Interviewer: The target is the chaperone NapD from Gammaproteobacteria: MSLPEAHISSLLVQVSPEHLSQTQELILEFKEAEIYGVSEVGKIVVVLETQTEGFISDIIGKISDMPGVLGATMVYHQIDSEPTESAESTNLPPYKKECVSEEQV

The starting minibinder is: GPLPPDYEAKVYPPPGGPEPDPPITIRLDRAEFEREVRRIRRRYRSPRAQRIGIARARRRYERRLRALREFPRRANQ

What does the site look like?

Designer: It lies mostly on NapD's strands, where Ile8, Tyr36, Val45, Val47 and Tyr76 offer hydrophobic surface alongside acidic Glu34, Glu49 and Asp80. The binder meets it mainly with its second strand and second helix. Every structure and binding outcome here is predicted rather than measured. Swaps go into the best binder so far, the reference, which begins as the starting design.

Interviewer: I only have budget for improvements. Does p.Arg39Tyr/p.Arg64Trp/p.Pro72Trp qualify?

Designer: It doesn't; predicted binding drops sharply. The binder's helical Arg64 forms salt bridges with NapD's Glu34 and Glu49. Tryptophan still lies against both and hydrogen-bonds to Glu49, but has no charge to pair with them, a likely cost. The pose shifts too, with binder Trp72 reaching NapD's Glu102 and Glu103, while position 39 has no steady partner.

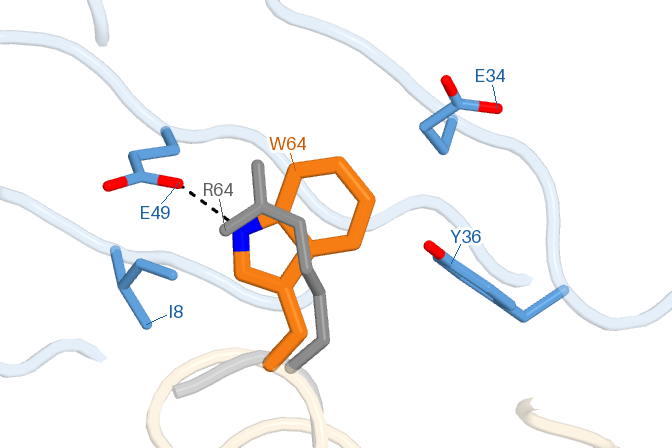
Overlay of p.Arg64Trp, old side chain gray and new orange, with NapD's Ile8, Glu34, Tyr36 and Glu49 in blue. The close-ups each come from a single predicted structure, whose polar contacts are dashed; the discussion ignores those that don't recur across predictions.

Interviewer: Gain, loss or no change from p.Asp21Gln/p.Arg63Met/p.Glu70Asp?

Designer: A predicted loss. On the binder's helix, Met63 keeps arginine's packing against NapD's Ile8 and Asp80 but gives up the salt bridges to Glu49 and Asp80. Loop position 21 likewise loses its bridge to NapD's Lys43, while position 70 stays against the target's Tyr76. Either loss of charge pairing could be responsible.

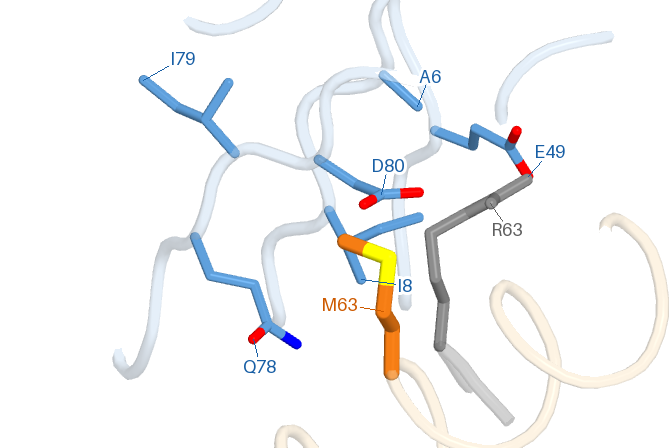
The p.Arg63Met swap beside NapD's Ile8, Glu49, Gln78 and Asp80.

Interviewer: Does p.Pro13Ala/p.Arg63Lys/p.Glu70Ile leave binding intact?

Designer: No, it impairs modelled binding. Binder Lys63 preserves the salt bridges but loses NapD's Ala6, and binder Ala67 slips off the target's Ile8. Positions 13 and 70 keep their partners. Arginine's shape may matter beyond its charge, though such small differences don't settle the cause.

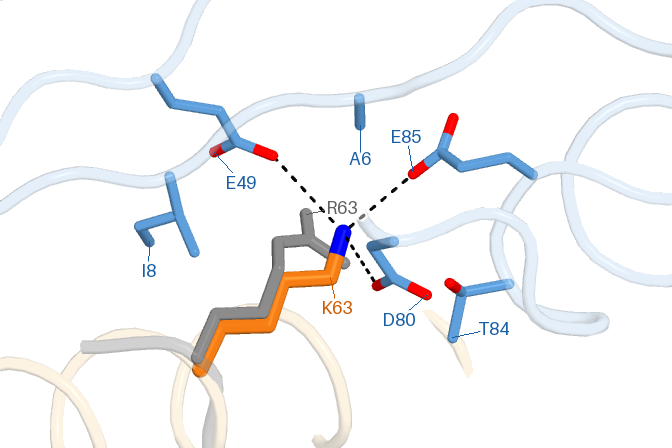
The p.Arg63Lys swap among NapD's Ala6, Ile8, Glu49 and Asp80.

Interviewer: Will p.Leu28Ile/p.Arg39Tyr/p.Ala67Tyr let the binder engage NapD more strongly?

Designer: No, far less strongly by prediction, and no reliable binding arrangement emerges. In the reference, the binder's helical Ala67 nestles against NapD's Ile8 and Tyr76, with its backbone hydrogen-bonded to Ser10. Tyrosine is plausibly too large there. Changing binder Leu28 may also disturb the strand's contact with NapD's Tyr36.

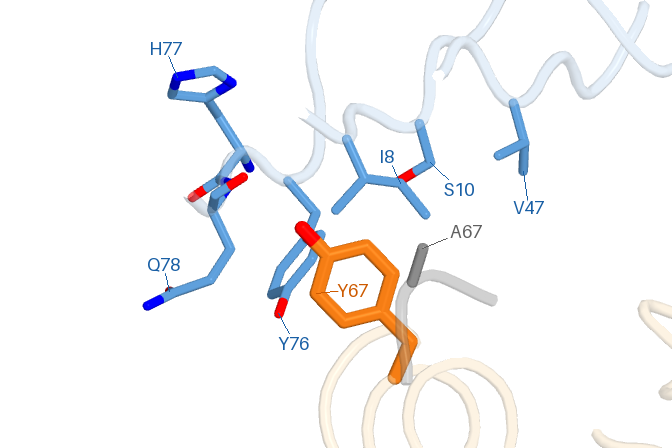
The p.Ala67Tyr swap laid onto the reference pose, near NapD's Ile8, Ser10, Val47 and Tyr76.

Interviewer: Briefly, how does p.Arg39His/p.Arg43His/p.Phe71His change binding?

Designer: It leaves predicted binding about as is. The binder's helical Phe71 rests on NapD's Ser10, Leu11, Val45 and Val75. Histidine keeps most of that and hydrogen-bonds to Ser10, so another flat ring seems tolerable despite a shifted pose. Binder positions 39 and 43, on the first helix, have little contact to lose. The reference stays.

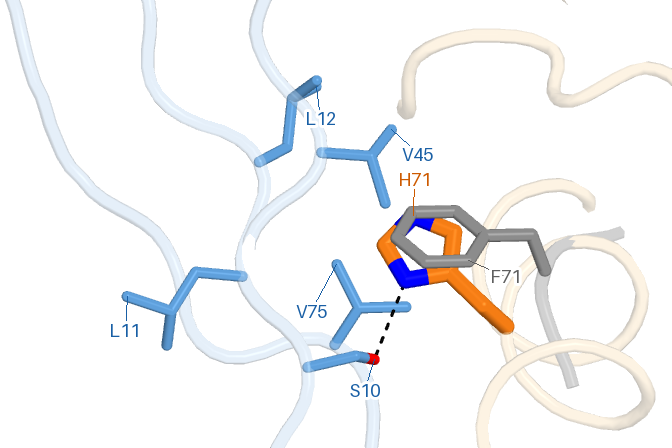
The p.Phe71His swap against NapD's Ser10, Leu11, Val45 and Val75.

Interviewer: Does p.Arg48Tyr/p.Arg63Tyr/p.Phe71Ile earn a place in my budget?

Designer: It doesn't; computed binding falls steeply. Binder Tyr63 touches NapD's Ile8, Gln78 and Asp80 but cannot replace arginine's salt bridges. Binder Ile71 loses the target's Leu11, and position 48 loses only a glancing contact. In the shifted pose, binder Arg59 also parts from NapD's Glu82. Weaker charge pairing probably contributes.

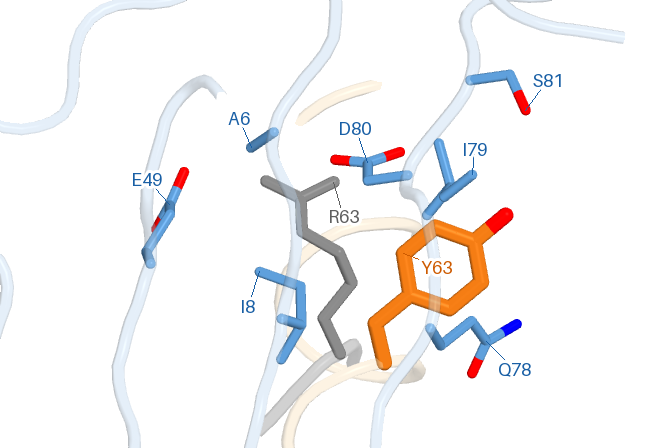
The p.Arg63Tyr swap beside NapD's Ile8, Glu49, Gln78 and Asp80.

Interviewer: Is p.Ile26Tyr/p.Glu36His/p.Ala67Met a gain, a loss or neither?

Designer: A large predicted loss. Binder Met67 reaches NapD's Tyr36 and Val47 but loses Ile8 and the backbone hydrogen bond to Ser10. On the binder's strand, Tyr26 and neighboring Ile24 both leave the target's Val45. Binder position 36 has no steady contact either way. The added bulk may push the binder out of its seat.

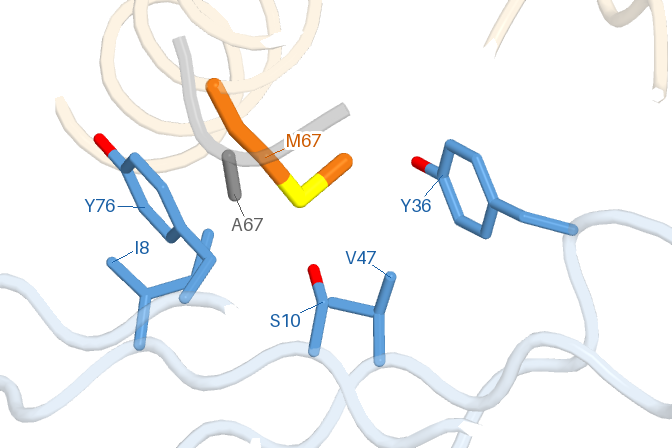
The p.Ala67Met swap among NapD's Ile8, Ser10, Tyr36, Val47 and Tyr76.

Interviewer: Is binding intact after p.Pro5Phe/p.Arg43Lys/p.Arg48Glu?

Designer: Yes, essentially untouched in the prediction. The binder's helical Arg43 and Arg48 only graze NapD's Cys99 and Asn91, loop residue Pro5 has no lasting partner, and none of the replacements finds one. That probably explains why even a charge reversal matters little. These swaps aren't kept.

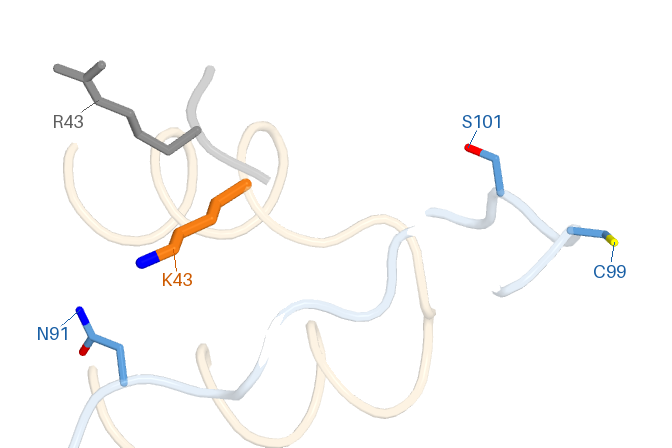
The p.Arg43Lys swap near NapD's Asn91, Cys99 and Ser101.

Interviewer: Will p.Glu36Asn/p.Arg45Trp/p.Leu68Ala give a stronger hold?

Designer: No, a much weaker one is expected. The binder's helical Leu68 lies against NapD's Tyr36 and Val47, and alanine reaches neither. Nearby, binder Ala67 loses the target's Ile8. Since binder positions 36 and 45 make no steady contact before or after, the missing hydrophobic packing is the likeliest cause.

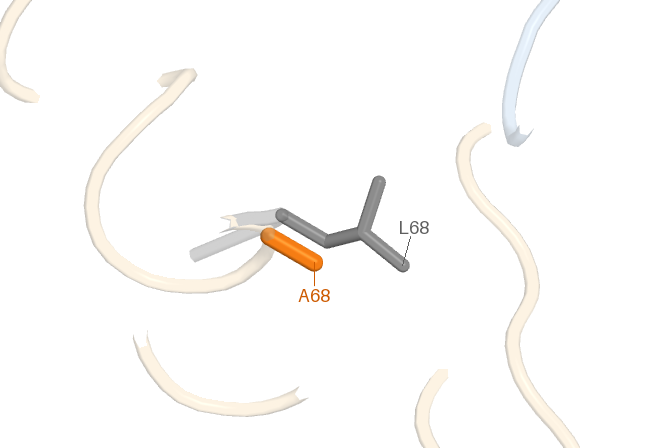
Overlay of p.Leu68Ala, with no NapD residue close enough to draw.

Interviewer: What does p.Arg48Ser/p.Ala49Asp/p.Arg64Leu do?

Designer: It badly erodes predicted binding. Binder Leu64 settles against NapD's Tyr36 and Val47, but the salt bridges to Glu34 and Glu49 vanish and the pose moves. Binder Ser48 and Asp49 find no stable partners. As with tryptophan, hydrophobic contact at 64 seems a poor substitute for charge.

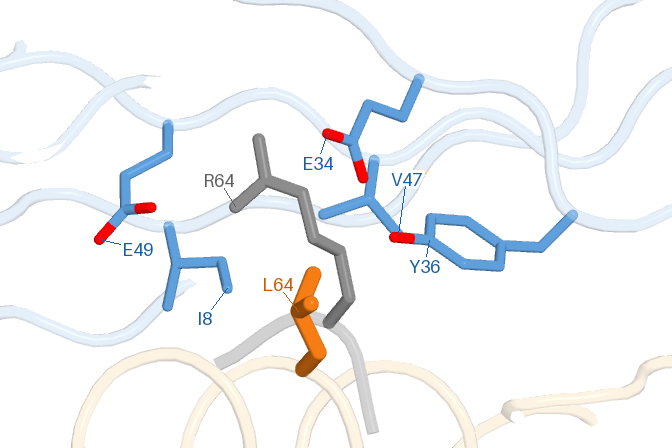
The p.Arg64Leu swap beside NapD's Glu34, Tyr36, Val47 and Glu49.

Interviewer: Does p.Ile26Val/p.Arg27Tyr/p.Leu68Pro qualify as an improvement?

Designer: It doesn't; predicted binding goes far down, and the binder cannot be placed with confidence. Proline at 68 removes the leucine that covers NapD's Tyr36 and Val47, and tends to break helices. The strand swaps may add to the damage, since binder Ile26 normally touches NapD's Tyr36 and Val45, and binder Arg27 pairs backbones with that tyrosine.

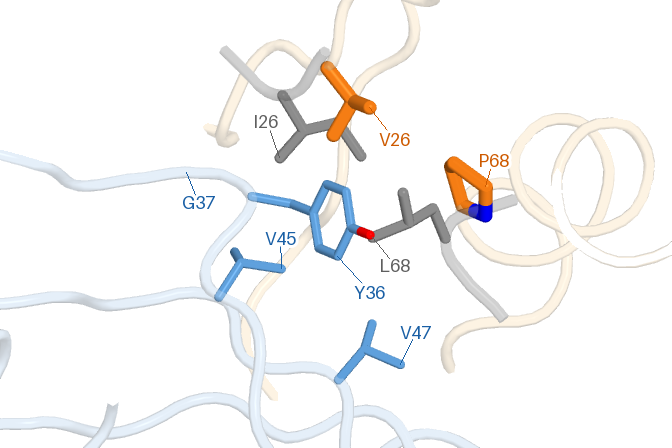
The p.Ile26Val/p.Leu68Pro swaps laid onto the reference pose, near NapD's Tyr36, Gly37, Val45 and Val47.

Interviewer: Gain, loss or no change from p.Gly16Asn/p.Ala67Val/p.Pro72His?

Designer: A predicted gain, making this design the reference. In a binder loop, Asn16 hydrogen-bonds to NapD's Gln14, where glycine has no steady contact. Binder Val67 keeps the target's Ile8 and Tyr76 and adds Val47, though the backbone bond to Ser10 goes. Binder His72 has no lasting partner, but the shifted pose brings binder Arg66 to NapD's Gln78. No swap can take sole credit.

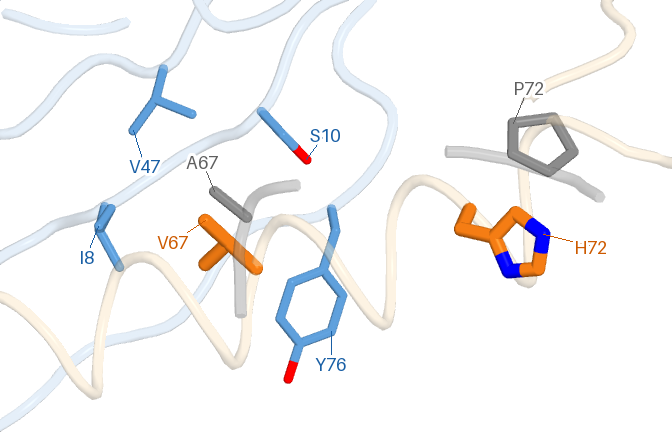
Overlay of p.Ala67Val/p.Pro72His with NapD's Ile8, Ser10, Val47 and Tyr76.

Interviewer: Does p.Leu3Ile/p.Pro13Glu/p.Ile24Asn leave binding intact?

Designer: No, it severely impairs modelled binding, leaving no trustworthy pose. In the reference, the binder's strand residue Ile24 covers NapD's Gly37, Val38, Ser39 and Val45, and polar asparagine probably fits that surface poorly. Binder Glu13 could also put a charge beside the target's Leu12. Binder Leu3 has no steady contact to lose.

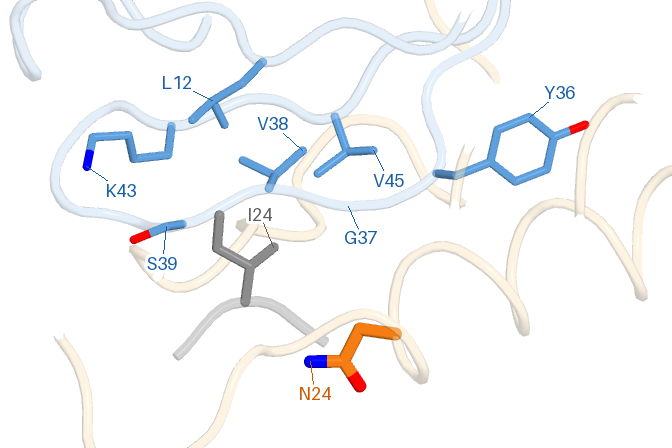
The p.Ile24Asn swap laid onto the reference pose, near NapD's Gly37, Val38, Ser39 and Val45.

Interviewer: Will p.Pro13Leu/p.Ala49Leu/p.Val67Ala let the binder engage more strongly?

Designer: Yes, more strongly by prediction, and this becomes the reference. The binder's loop residue Leu13 rests on NapD's Leu12 and Lys43, which proline only brushes, and its helical Leu49 reaches the target's Glu102. Restoring Ala67 recovers the backbone bond to NapD's Ser10. As the pose shifts, binder Arg48 gains a salt bridge to NapD's Glu88, while binder Arg27 loses its backbone pairing. The leucines may supply the gain, so this doesn't establish that alanine beats valine.

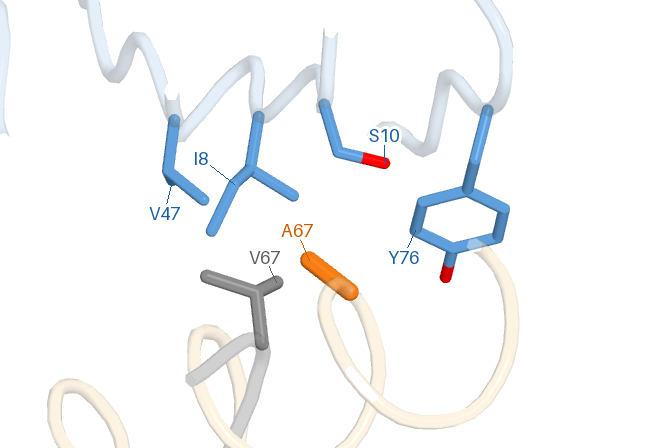
The p.Val67Ala swap among NapD's Ile8, Ser10, Val47 and Tyr76.

Interviewer: How, in short, does p.Asn16Trp/p.Arg48Asn/p.Leu68Trp change binding?

Designer: It greatly erodes computed binding. Binder Asn48 loses the salt bridge to NapD's Glu88, although binder Trp16 finds the target's Gln14 and Lys43. Binder Trp68 still touches NapD's Tyr36, but its bulk may unsettle the helix, whose positions 64, 66 and 67 all lose some packing. Binder Glu32 also approaches NapD's Glu34, a possible repulsion.

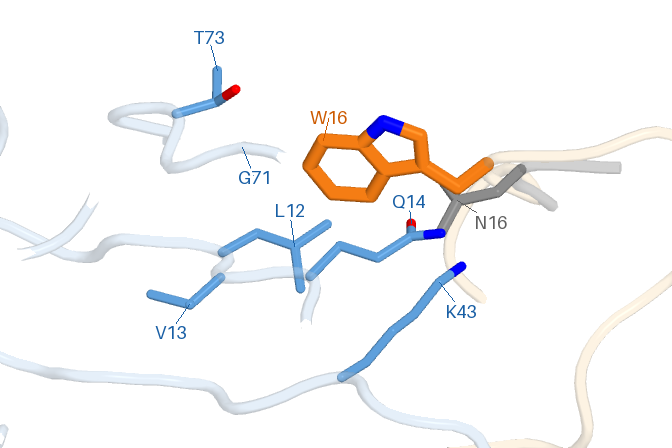
Overlay of p.Asn16Trp near NapD's Leu12, Gln14 and Lys43.

Interviewer: Is p.Ile24Gln/p.Arg51Lys/p.Glu70Asp worth my budget?

Designer: It isn't; predicted binding goes down. Binder Gln24 hydrogen-bonds to the backbone of NapD's Lys43 but leaves Gly37. Binder Asp70 adds a hydrogen bond to the target's Tyr76, while binder Ala67 loses its bond to NapD's Ser10. Position 51 stays unengaged. The new polar contacts apparently don't repay what is lost.

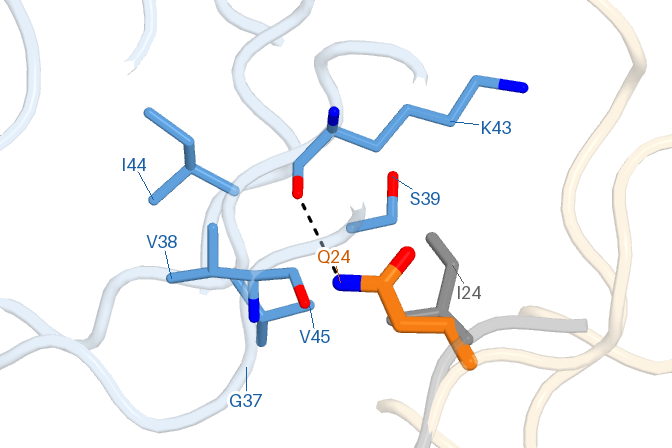
The p.Ile24Gln swap beside NapD's Gly37, Ser39 and Lys43.

Interviewer: Gain, loss or no change with p.Ile26Asn/p.Ile52Pro/p.Ala67Gly?

Designer: A heavy predicted loss, with no dependable complex to inspect. In the reference, binder Ile26 touches NapD's Val45, binder Ile52 its Glu88, and binder Ala67 its Ile8 and Tyr76. Asparagine makes a hydrophobic strand position polar, while proline and glycine can destabilize the helix. Any of them could contribute.

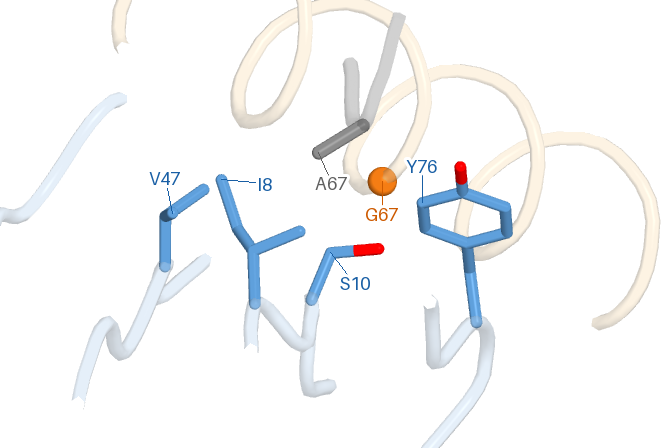
The p.Ala67Gly swap laid onto the reference pose, near NapD's Ile8, Ser10, Val47 and Tyr76.

Interviewer: Does binding stay intact with p.Arg56Gln/p.Arg64Gln/p.Phe71His?

Designer: No, it is predicted to suffer greatly. Binder Gln64 hydrogen-bonds to NapD's Tyr36 but forfeits the salt bridges to Glu34 and Glu49. Binder His71 bonds to the target's Ser10 and loses Leu11 and Leu12, while binder Gln56 picks up NapD's Ser89 and Leu92. Since His71 is tolerated in an earlier design, losing Arg64 is the stronger suspect.

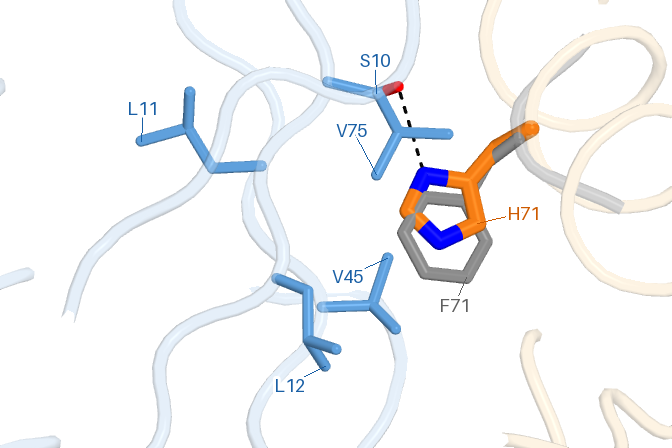
The p.Phe71His swap against NapD's Ser10, Leu11, Leu12, Val45 and Val75.

Interviewer: Which design comes out best overall?

Designer: The predictions favor the current reference, which carries p.Pro13Leu/p.Gly16Asn/p.Ala49Leu/p.Pro72His relative to the start and has a confidently modelled interface: GPLPPDYEAKVYLPPNGPEPDPPITIRLDRAEFEREVRRIRRRYRSPRLQRIGIARARRRYERRLRALREFHRRANQ

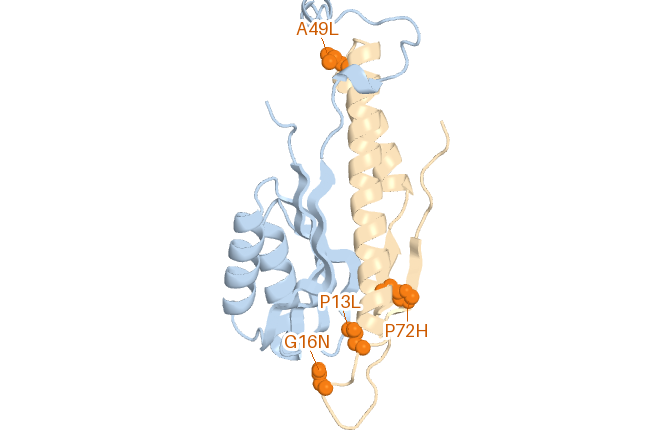
The whole final complex, NapD pale blue and binder pale orange, with side chains that differ from the start as orange spheres.

Interviewer: So what does NapD want from a binder?

Designer: The swaps come in groups, so each preference is an inference. On the binder's second helix, the predictions favor arginines at 63 and 64, facing NapD's Glu34, Glu49 and Asp80. They favor a small hydrophobic residue at 67, alanine or valine, against the target's Ile8 and Tyr76, and leucine at 68 against its Tyr36. Position 71 suits a flat ring over NapD's Ser10, Val45 and Val75.

On the binder's strand, they favor isoleucines at 24 and 26, covering NapD's Gly37, Ser39 and Val45. At the edges, binder Leu13, Asn16 and Leu49 accompany predicted gains, and Arg48 looks useful once it can reach NapD's Glu88.

They argue against neutralizing the central arginines, making those strand positions polar, crowding 67, shrinking or enlarging 68, and putting proline or glycine into the binding helix.